# Substitutions in a minibinder against a Microvirga thioesterase family protein

The binder covers the edge of a β-sheet and the face of an adjacent helix on its target, a thioesterase family protein from Microvirga. Its fourth strand pairs with the target's edge strand through backbone hydrogen bonds, while its first helix lies against the target helix.

Target sequence: MAAPWISVRETVRDEWVDFNGHMTNAAYVAAFDIASVALLHRVGIDPVYRDAKRCSTFALELHTVFHRELPPKAPYEIETRVLDFDAKRIHLFHQIKHAQENFLAASLEVVTIHVDLNQRRSTPLPTEIVDRLTDFRRASDALGWPEIAGRRVGLKRD

Starting sequence of the 65-residue binder: MDLFEQALEIATLIARQFGAEIESVYVRVDSRDETEFVFESDGVTVYVKFRYEDGKRIVSVRVER

Predicted complex (target, then binder):
């Protein structure tokens, strides 16, 4: 039985909590950005890649849905999936869950694009990165398409 | 933290990916169910929208170059 990849295991940071004792919307987005970076590093888009190839990825769209608040210092896990990709773009789906109580706190979809930093233009992903994305996509497909994904964000194709 | 401060924090995070800093902001939509901030920087515009849908808070971000 397929299991989702855990990109982040951490505790809610003190700076993420406002004076009302709740993690802010911006804090959830920041946590999800860490998860996106973890996935990108895992497929080979990391600082070494950026320096050697002068390419990176930029977020173009994201959509976050909030379900339940994580309390301060809550242990959490983020599950990260590659839902889709094409020659230049990657569609990621993240879910942040309380690690002990196992409730879904929030979800996020993001489309990110591979860019040549010198030319400041989108550019195709190299074959070795496409191969790793294919593995993640295959694992994600085995779990079934997430109920709330793709309605707001996705790869637009003719 | 109010919606503007949260929107600015989100937009700043996004703009840094492009090596840009936010220079200006305006509100494009401000209704009962939806608020949208537009953050402009050199070469990048970041739209941050807060809304409710089916009783859930939603945050959407779109980037234009």
């Amino acid at each position: 039985m397929a299991a989702p990849w855990i990109s982040v295991r951490e505790t809610v940071r003190d700076e993420w909590v406002d004076f009302n004792g709740h993690m802010t919307n911006a804090a959830y987005v920041a946590a999800f950005d860490i998860a996106s970076v973890a996935l990108l590093h895992r497929v080979g888009i990391d600082p070494v890649y950026r320096d050697a190839k002068r390419c990176s990825t930029f977020a173009l769209e994201l959509h976050t849905v909030f379900h339940r608040e994580l309390p301060p210092k809550a242990p959490y896990e983020i599950e990260t999936r590659v839902l889709d990709f094409d020659a230049k773009r990657i569609h990621l789906f993240h879910q942040i869950k309380h690690a002990q109580e196992n409730f879904l706190a929030a979800s996020l979809e993001v489309v990110t694009i591979h860019v040549d930093l010198n030319q400041r233009r989108s550019t195709p992903l190299p074959t070795e990165i496409v191969d790793r994305l294919t593995d993640f996509r295959r694992a994600s497909d085995a779990l079934g398409w997430p109920e709330i994904a793709g309605r707001r964000v996705g790869l637009k194709r003719d | 933290m109010d919606l503007f401060e949260q929107a600015l924090e989100i937009a700043t995070l996004i703009a840094r990916q492009f090596g840009a800093e936010i220079e200006s902001v305006y509100v494009r939509v401000d209704s009962r169910d939806e608020t949208e901030f537009v953050f402009e920087s050199d070469g990048v515009t970041v739209y941050v929208k807060f809304r409710y849908e089916d009783g859930k808070r939603i945050v959407s971000v779109r980037v234009e170059r």

All structures and binding changes are computed rather than measured, and reflect how a structure prediction model rates each variant's interface. Each design makes substitutions in the binder, starting from the best design so far, and is compared with it.

## Lysine in place of Arg57

Arg57, on the binder's fourth strand, rests against target Phe66 and shares a backbone hydrogen bond with it. With lysine, predicted affinity is essentially unchanged, and arginine stays. Lysine preserves both contacts and the positive charge, while its added hydrogen bond to target Asn25 brings no evident benefit.

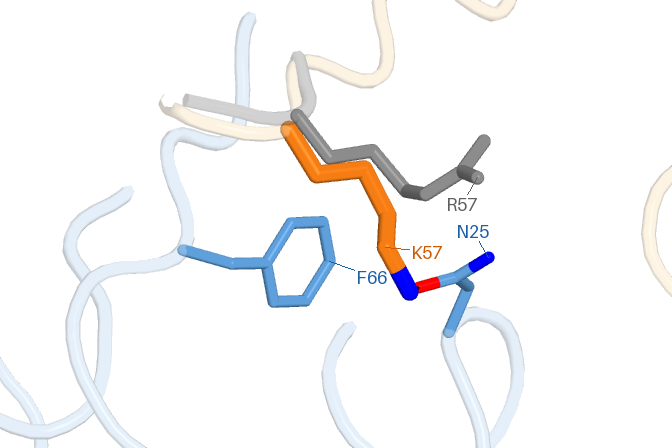
Lysine (orange) in place of Arg57 (gray), with target Asn25 and Phe66 (blue). Each close-up shows one of several predicted models, with close polar atoms joined by dashes; the discussion ignores those that don't recur across predictions.

## Leucine in place of Phe18

In the binder's first helix, Phe18 lies against target Phe58. Leucine makes predicted binding far weaker and is discarded. The variant cannot be placed reliably on the target, but the result suggests that a smaller, branched side chain cannot replace the contact between aromatic rings.

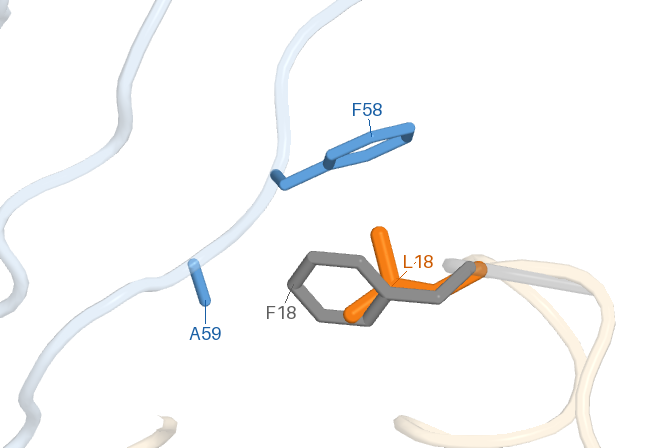
Leucine in place of Phe18, overlaid on the earlier pose, with target Phe58 and Ala59.

## Threonine in place of Ser60 and isoleucine in place of Val63

On the pairing strand, Ser60 hydrogen-bonds to target His63, while Val63 touches target Leu60 and pairs with its backbone. The predicted effect of substituting both is negative, so the starting design stands. These contacts survive and isoleucine reaches target Ala59, but binder Leu13 and Val59 lose contact with target Asp33 and Asn25, respectively. The added bulk may shift the binder, though neither substitution can be blamed individually.

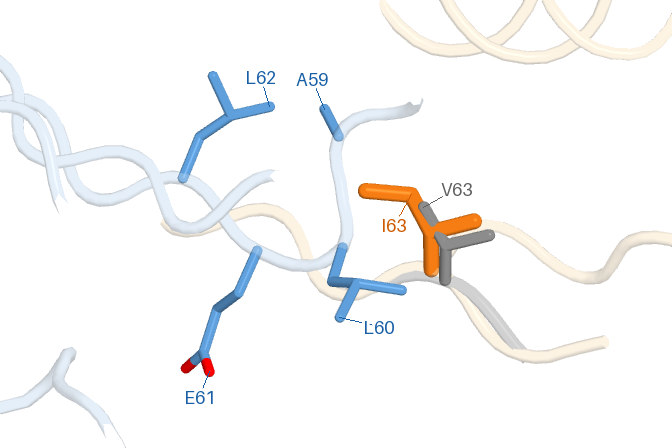
Isoleucine in place of Val63, with target Ala59, Leu60, Glu61 and Leu62.

## Aspartate in place of Ile14 and isoleucine in place of Val59

Ile14, in the helix, only grazes target Ala59 and Leu62. Val59 contacts target Asn25 and Phe66 and pairs with the backbone of target Thr64. Predicted affinity decreases sharply, and both substitutions are dropped. No dependable binding arrangement emerges. A charge beside a nonpolar patch is a plausible cause, although crowding by the new isoleucine cannot be excluded.

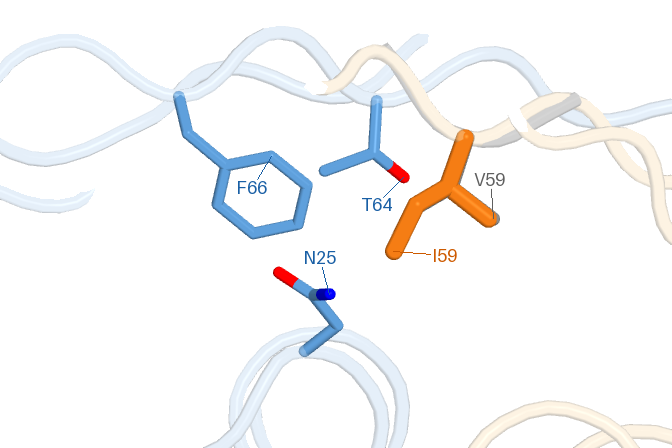
Isoleucine in place of Val59, overlaid on the earlier pose, with target Asn25, Thr64 and Phe66.

## Glutamate in place of Lys56

Lys56 lies across target Val65 and His67. Reversing its charge leaves the modelled interaction about as strong, and lysine is retained. Glutamate keeps only the Val65 contact, so neither the positive charge nor the contact with His67 appears essential.

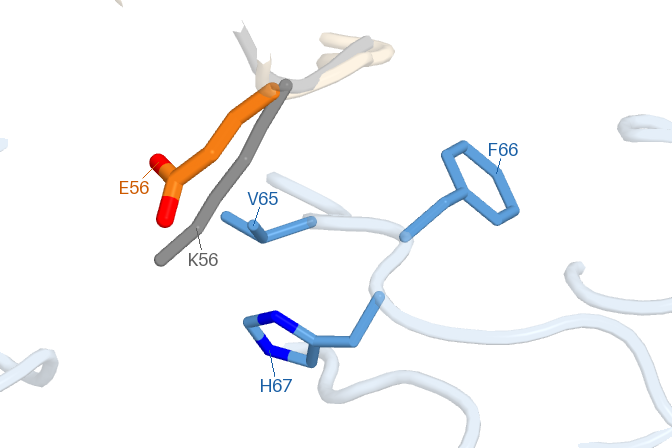
Glutamate in place of Lys56, with target Val65, Phe66 and His67.

## Lysine in place of Arg62

Although it belongs to the pairing strand, Arg62 merely brushes target Leu60 and Glu61. Predicted binding is much the same with lysine, which is not adopted. Lysine is equally peripheral, which probably explains the tolerance, and new contacts from binder Leu13 to target Val29 and Ala30 make no apparent difference.

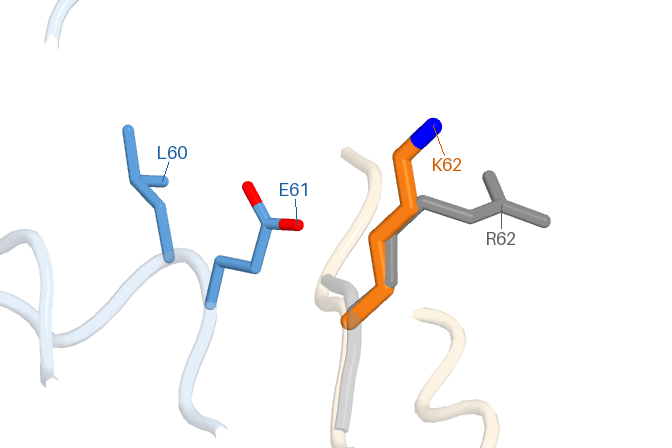
Lysine in place of Arg62, with target Leu60 and Glu61.

## Glutamate in place of Gln6, phenylalanine in place of Ile14 and serine in place of Ile58

Gln6, in the helix, hydrogen-bonds to the backbone of target Asn25 and Ala26 and to the Asn25 side chain. Ile14 scarcely reaches target Ala59 and Leu62, and Ile58 touches target His63. Predicted affinity increases, making this the best design so far.

Glu6 preserves the hydrogen bonds, and its negative charge may suit the exposed amide groups at the start of the target helix. Phe14 settles against target Ala59 and Leu62, apparently filling space that isoleucine leaves open, while Ser58 contacts target Val65. The gain cannot be assigned to any one substitution.

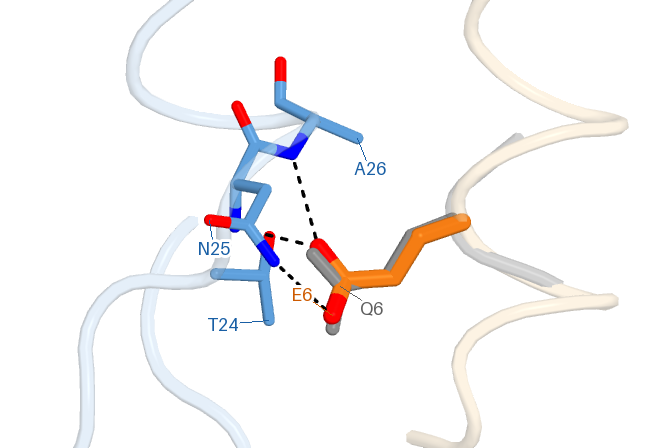
Glutamate in place of Gln6, with target Thr24, Asn25 and Ala26.

## Tryptophan in place of Phe14 and glutamate in place of Arg57

Phe14 covers target Ala59 and Leu62, and Arg57 now hydrogen-bonds to target Asn25 besides engaging target Phe66. The modelled interaction gets weaker, and neither substitution is kept. Tryptophan extends to target Leu60 and Glu61, and glutamate maintains arginine's contacts, but binder Glu6 loses its bond to the Asn25 side chain. The larger ring may displace the helix, although the charge reversal could also contribute.

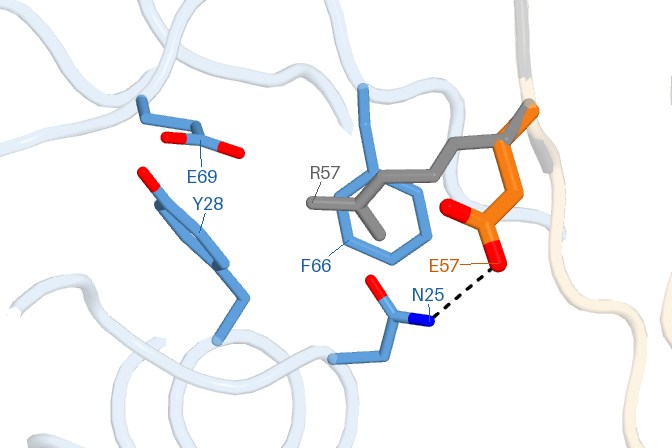
Glutamate in place of Arg57, with target Asn25, Tyr28, Phe66 and Glu69.

## Isoleucine in place of Val63

Val63, which touches and pairs with target Leu60, is now substituted alone. Predicted binding is stronger, and isoleucine is carried forward. Its extra carbon probably improves the nonpolar fit, since it retains target Leu60 and adds target Ala59. Binder Leu13 also regains target Asp33, and Phe14 reaches target Val29. The earlier setback with this substitution may therefore reflect the accompanying threonine or the different surrounding sequence.

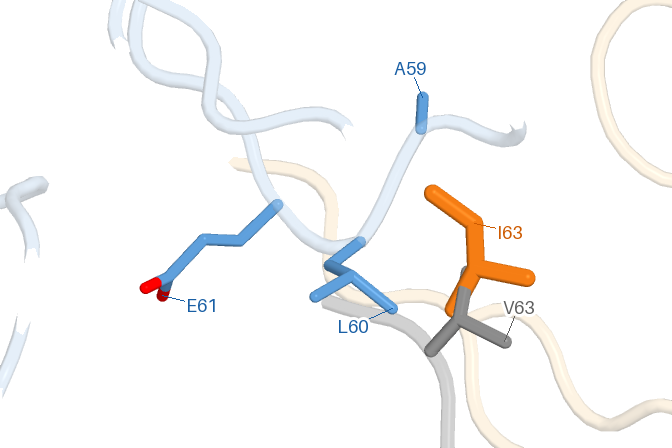
Isoleucine in place of Val63, with target Ala59, Leu60 and Glu61.

## Leucine in place of Phe50, lysine in place of Glu53 and proline in place of Ile63

On the third strand, Phe50 touches target Asn25 and Glu53 forms a salt bridge with target Arg152. Ile63 pairs with target Leu60. The predicted effect is strongly negative, and all three substitutions are rejected. The binder's placement becomes uncertain, and each change offers a possible cause: proline lacks the amide hydrogen used in strand pairing, lysine could repel Arg152, and leucine offers less surface than phenylalanine.

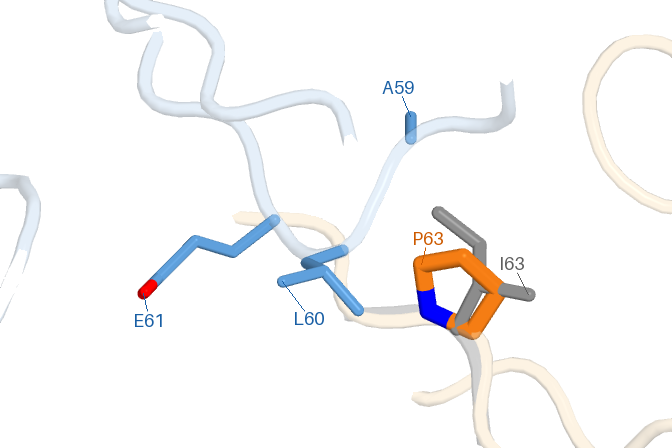
Proline in place of Ile63, with target Ala59, Leu60 and Glu61.

## Histidine in place of Gln17

From the helix, Gln17 leans on target Phe58 and hydrogen-bonds to the backbone of target Ala59. Predicted affinity decreases with histidine, so glutamine stays. The ring still touches Phe58, but the hydrogen bond disappears, suggesting that the flexible amide is better shaped to reach this backbone.

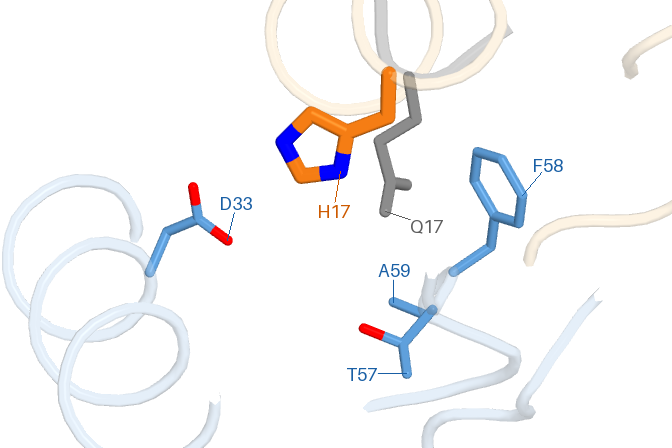
Histidine in place of Gln17, with target Asp33, Thr57, Phe58 and Ala59.

## Methionine in place of Phe14, glutamine in place of Arg57 and valine in place of Ser60

Phe14 spans target Val29, Ala59 and Leu62, while the side chains of Arg57 and Ser60 hydrogen-bond to target Asn25 and His63, respectively. Predicted binding is much weaker, and the design is set aside. Methionine reaches only Leu62, glutamine loses the Asn25 bond, and valine touches His63 without a hydroxyl to bond to it. Poorer packing and lost polar contacts may act together.

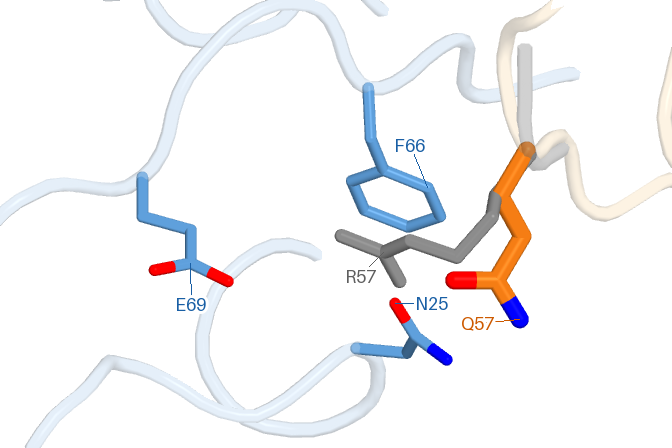
Glutamine in place of Arg57, with target Asn25, Phe66 and Glu69.

## Tyrosine in place of Phe18 and serine in place of Arg65

Phe18 meets target Phe58, and the binder's terminal Arg65 sits near the similarly charged target Arg120. The modelled interaction gets stronger, and this becomes the best design so far. Tyrosine keeps the aromatic contact and adds a hydrogen bond to the backbone of target Ala59, whereas serine makes no persistent contact. The new bond, relief of charge repulsion, or both could account for the gain.

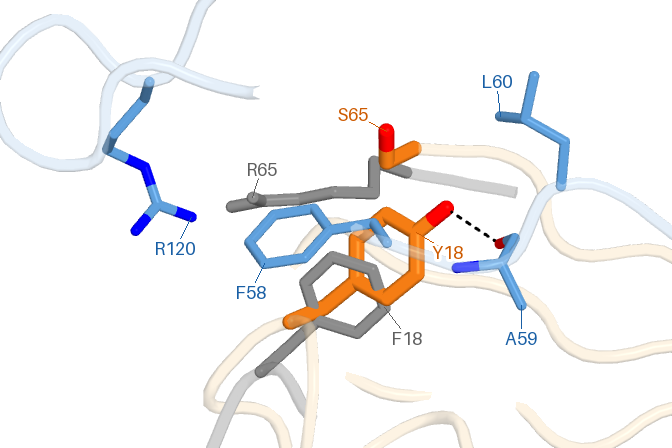
Tyrosine in place of Phe18 and serine in place of Arg65, with target Phe58, Ala59, Leu60 and Arg120.

## Lysine in place of Arg57, revisited

In the current sequence, Arg57 bonds to target Asn25 and both touches and pairs with target Phe66. The predicted effect of lysine is again neutral, and arginine remains. The hydrogen bonds persist, which may explain why losing side-chain contact with Phe66, and binder Val59's contact with Asn25, costs little.

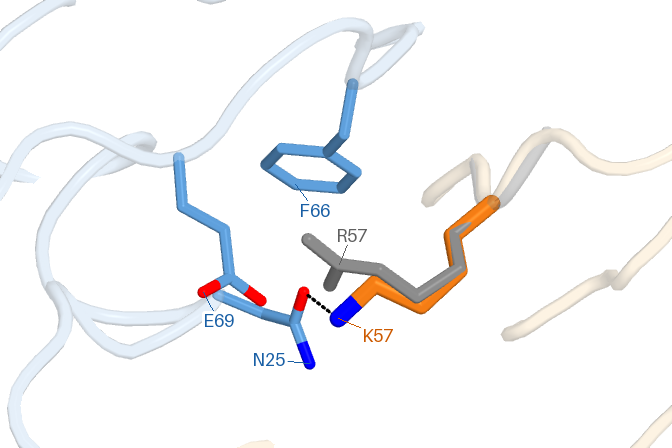
Lysine in place of Arg57, with target Asn25, Phe66 and Glu69.

## Histidine in place of Phe14 and arginine in place of Lys56

Phe14 occupies the patch formed by target Val29, Ala59 and Leu62, and Lys56 contacts target Val65 and His67. Predicted affinity decreases greatly, and neither substitution is retained. The model finds no convincing arrangement for the complex. Because position 56 earlier tolerates a charge reversal, the likelier cause is polar histidine in a hydrophobic site.

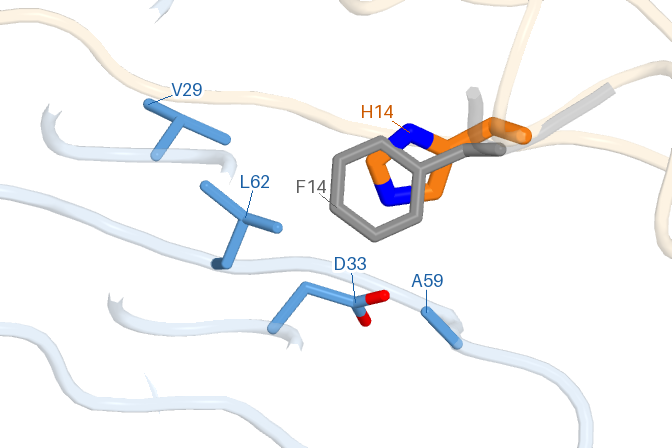
Histidine in place of Phe14, overlaid on the earlier pose, with target Val29, Asp33, Ala59 and Leu62.

## Tryptophan in place of Tyr18 and alanine in place of Arg51 and Arg57

Tyr18 engages target Phe58 and Ala59, Arg51 lies near target Arg152, and Arg57 contacts target Asn25 and Phe66. Predicted binding hardly changes, so the best design so far stands. Tryptophan keeps the Phe58 contact and loses the Ala59 bond, while its backbone bonds to target Arg120. Binder Ala51 removes a potential repulsion, and Ala57 retains only backbone pairing. Gains and losses may cancel.

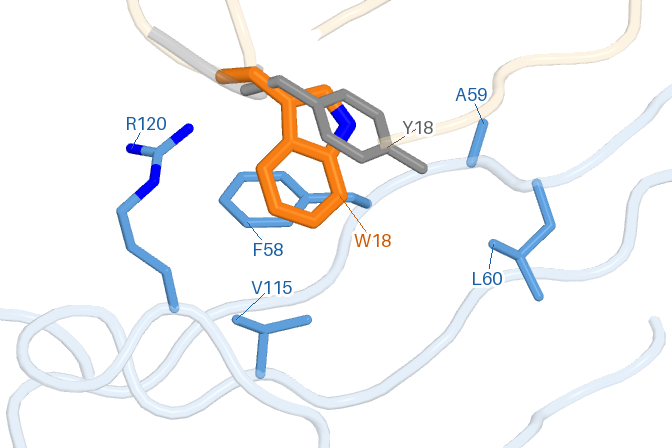
Tryptophan in place of Tyr18, with target Phe58, Ala59, Leu60, Val115 and Arg120.

## Leucine in place of Phe14 and lysine in place of Gln17

Phe14 sits against target Val29, Ala59 and Leu62, and Gln17 bonds to the Ala59 backbone. The modelled interaction gets far weaker, and both substitutions are discarded. Leucine only skims Leu62, and lysine exchanges the backbone bond for a salt bridge with target Asp33. The charge pair apparently cannot compensate for the lost packing and hydrogen bond.

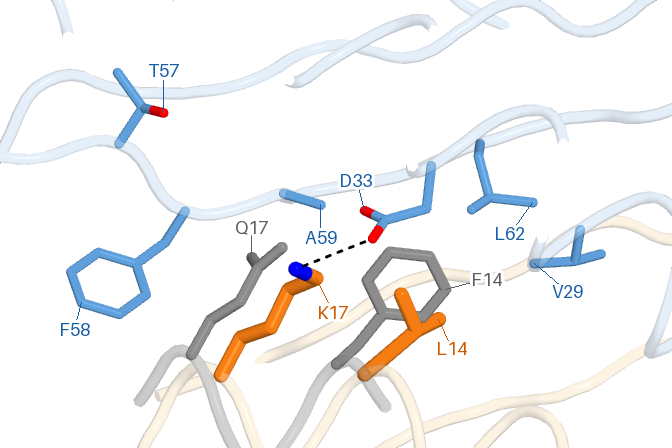
Leucine in place of Phe14 and lysine in place of Gln17, with target Val29, Asp33, Ala59 and Leu62.

## The resulting design and the target's preferences

The best design overall carries Glu6, Phe14, Tyr18, Ser58, Ile63 and Ser65. Its predicted binding is far stronger than that of the starting design, and its interface is modelled with confidence.

Final sequence: MDLFEEALEIATLFARQYGAEIESVYVRVDSRDETEFVFESDGVTVYVKFRYEDGKRSVSVRIES

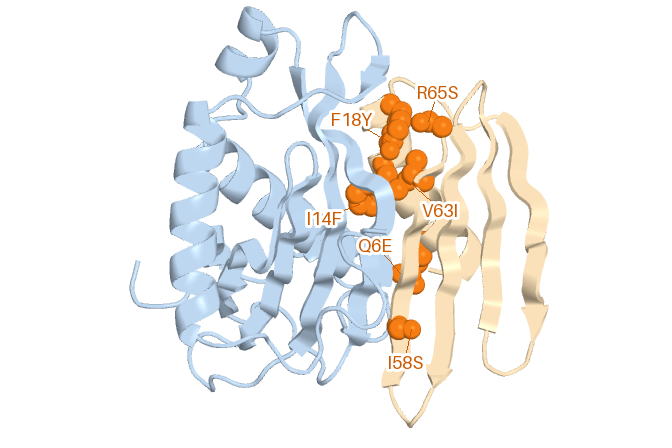
The final complex, with the target pale blue, the binder pale orange and side chains that differ from the start as orange spheres.

The predictions favor an intact edge strand, with binder positions 57, 59, 61 and 63 pairing with target Phe66, Thr64, Leu62 and Leu60. Isoleucine is preferred to valine at 63 in the improved sequence. Serine appears suited to 60, although its replacements occur only alongside other substitutions. Positions 56, 57 and 62 tolerate some variation.

On the binder helix, they favor phenylalanine at 14 against the hydrophobic patch, glutamine at 17 to bond to the backbone of target Ala59, and an aromatic ring at 18 against target Phe58, with tyrosine also reaching that backbone. Every design replacing Phe14 has weaker predicted binding, though none changes it alone. The favored design also has a hydrogen-bond acceptor at 6, glutamate at 53 opposite target Arg152, and an uncharged side chain at 65. The predictions argue against leucine at 18 and histidine at 17 and, less directly, against polar side chains at 14 and proline in the pairing strand.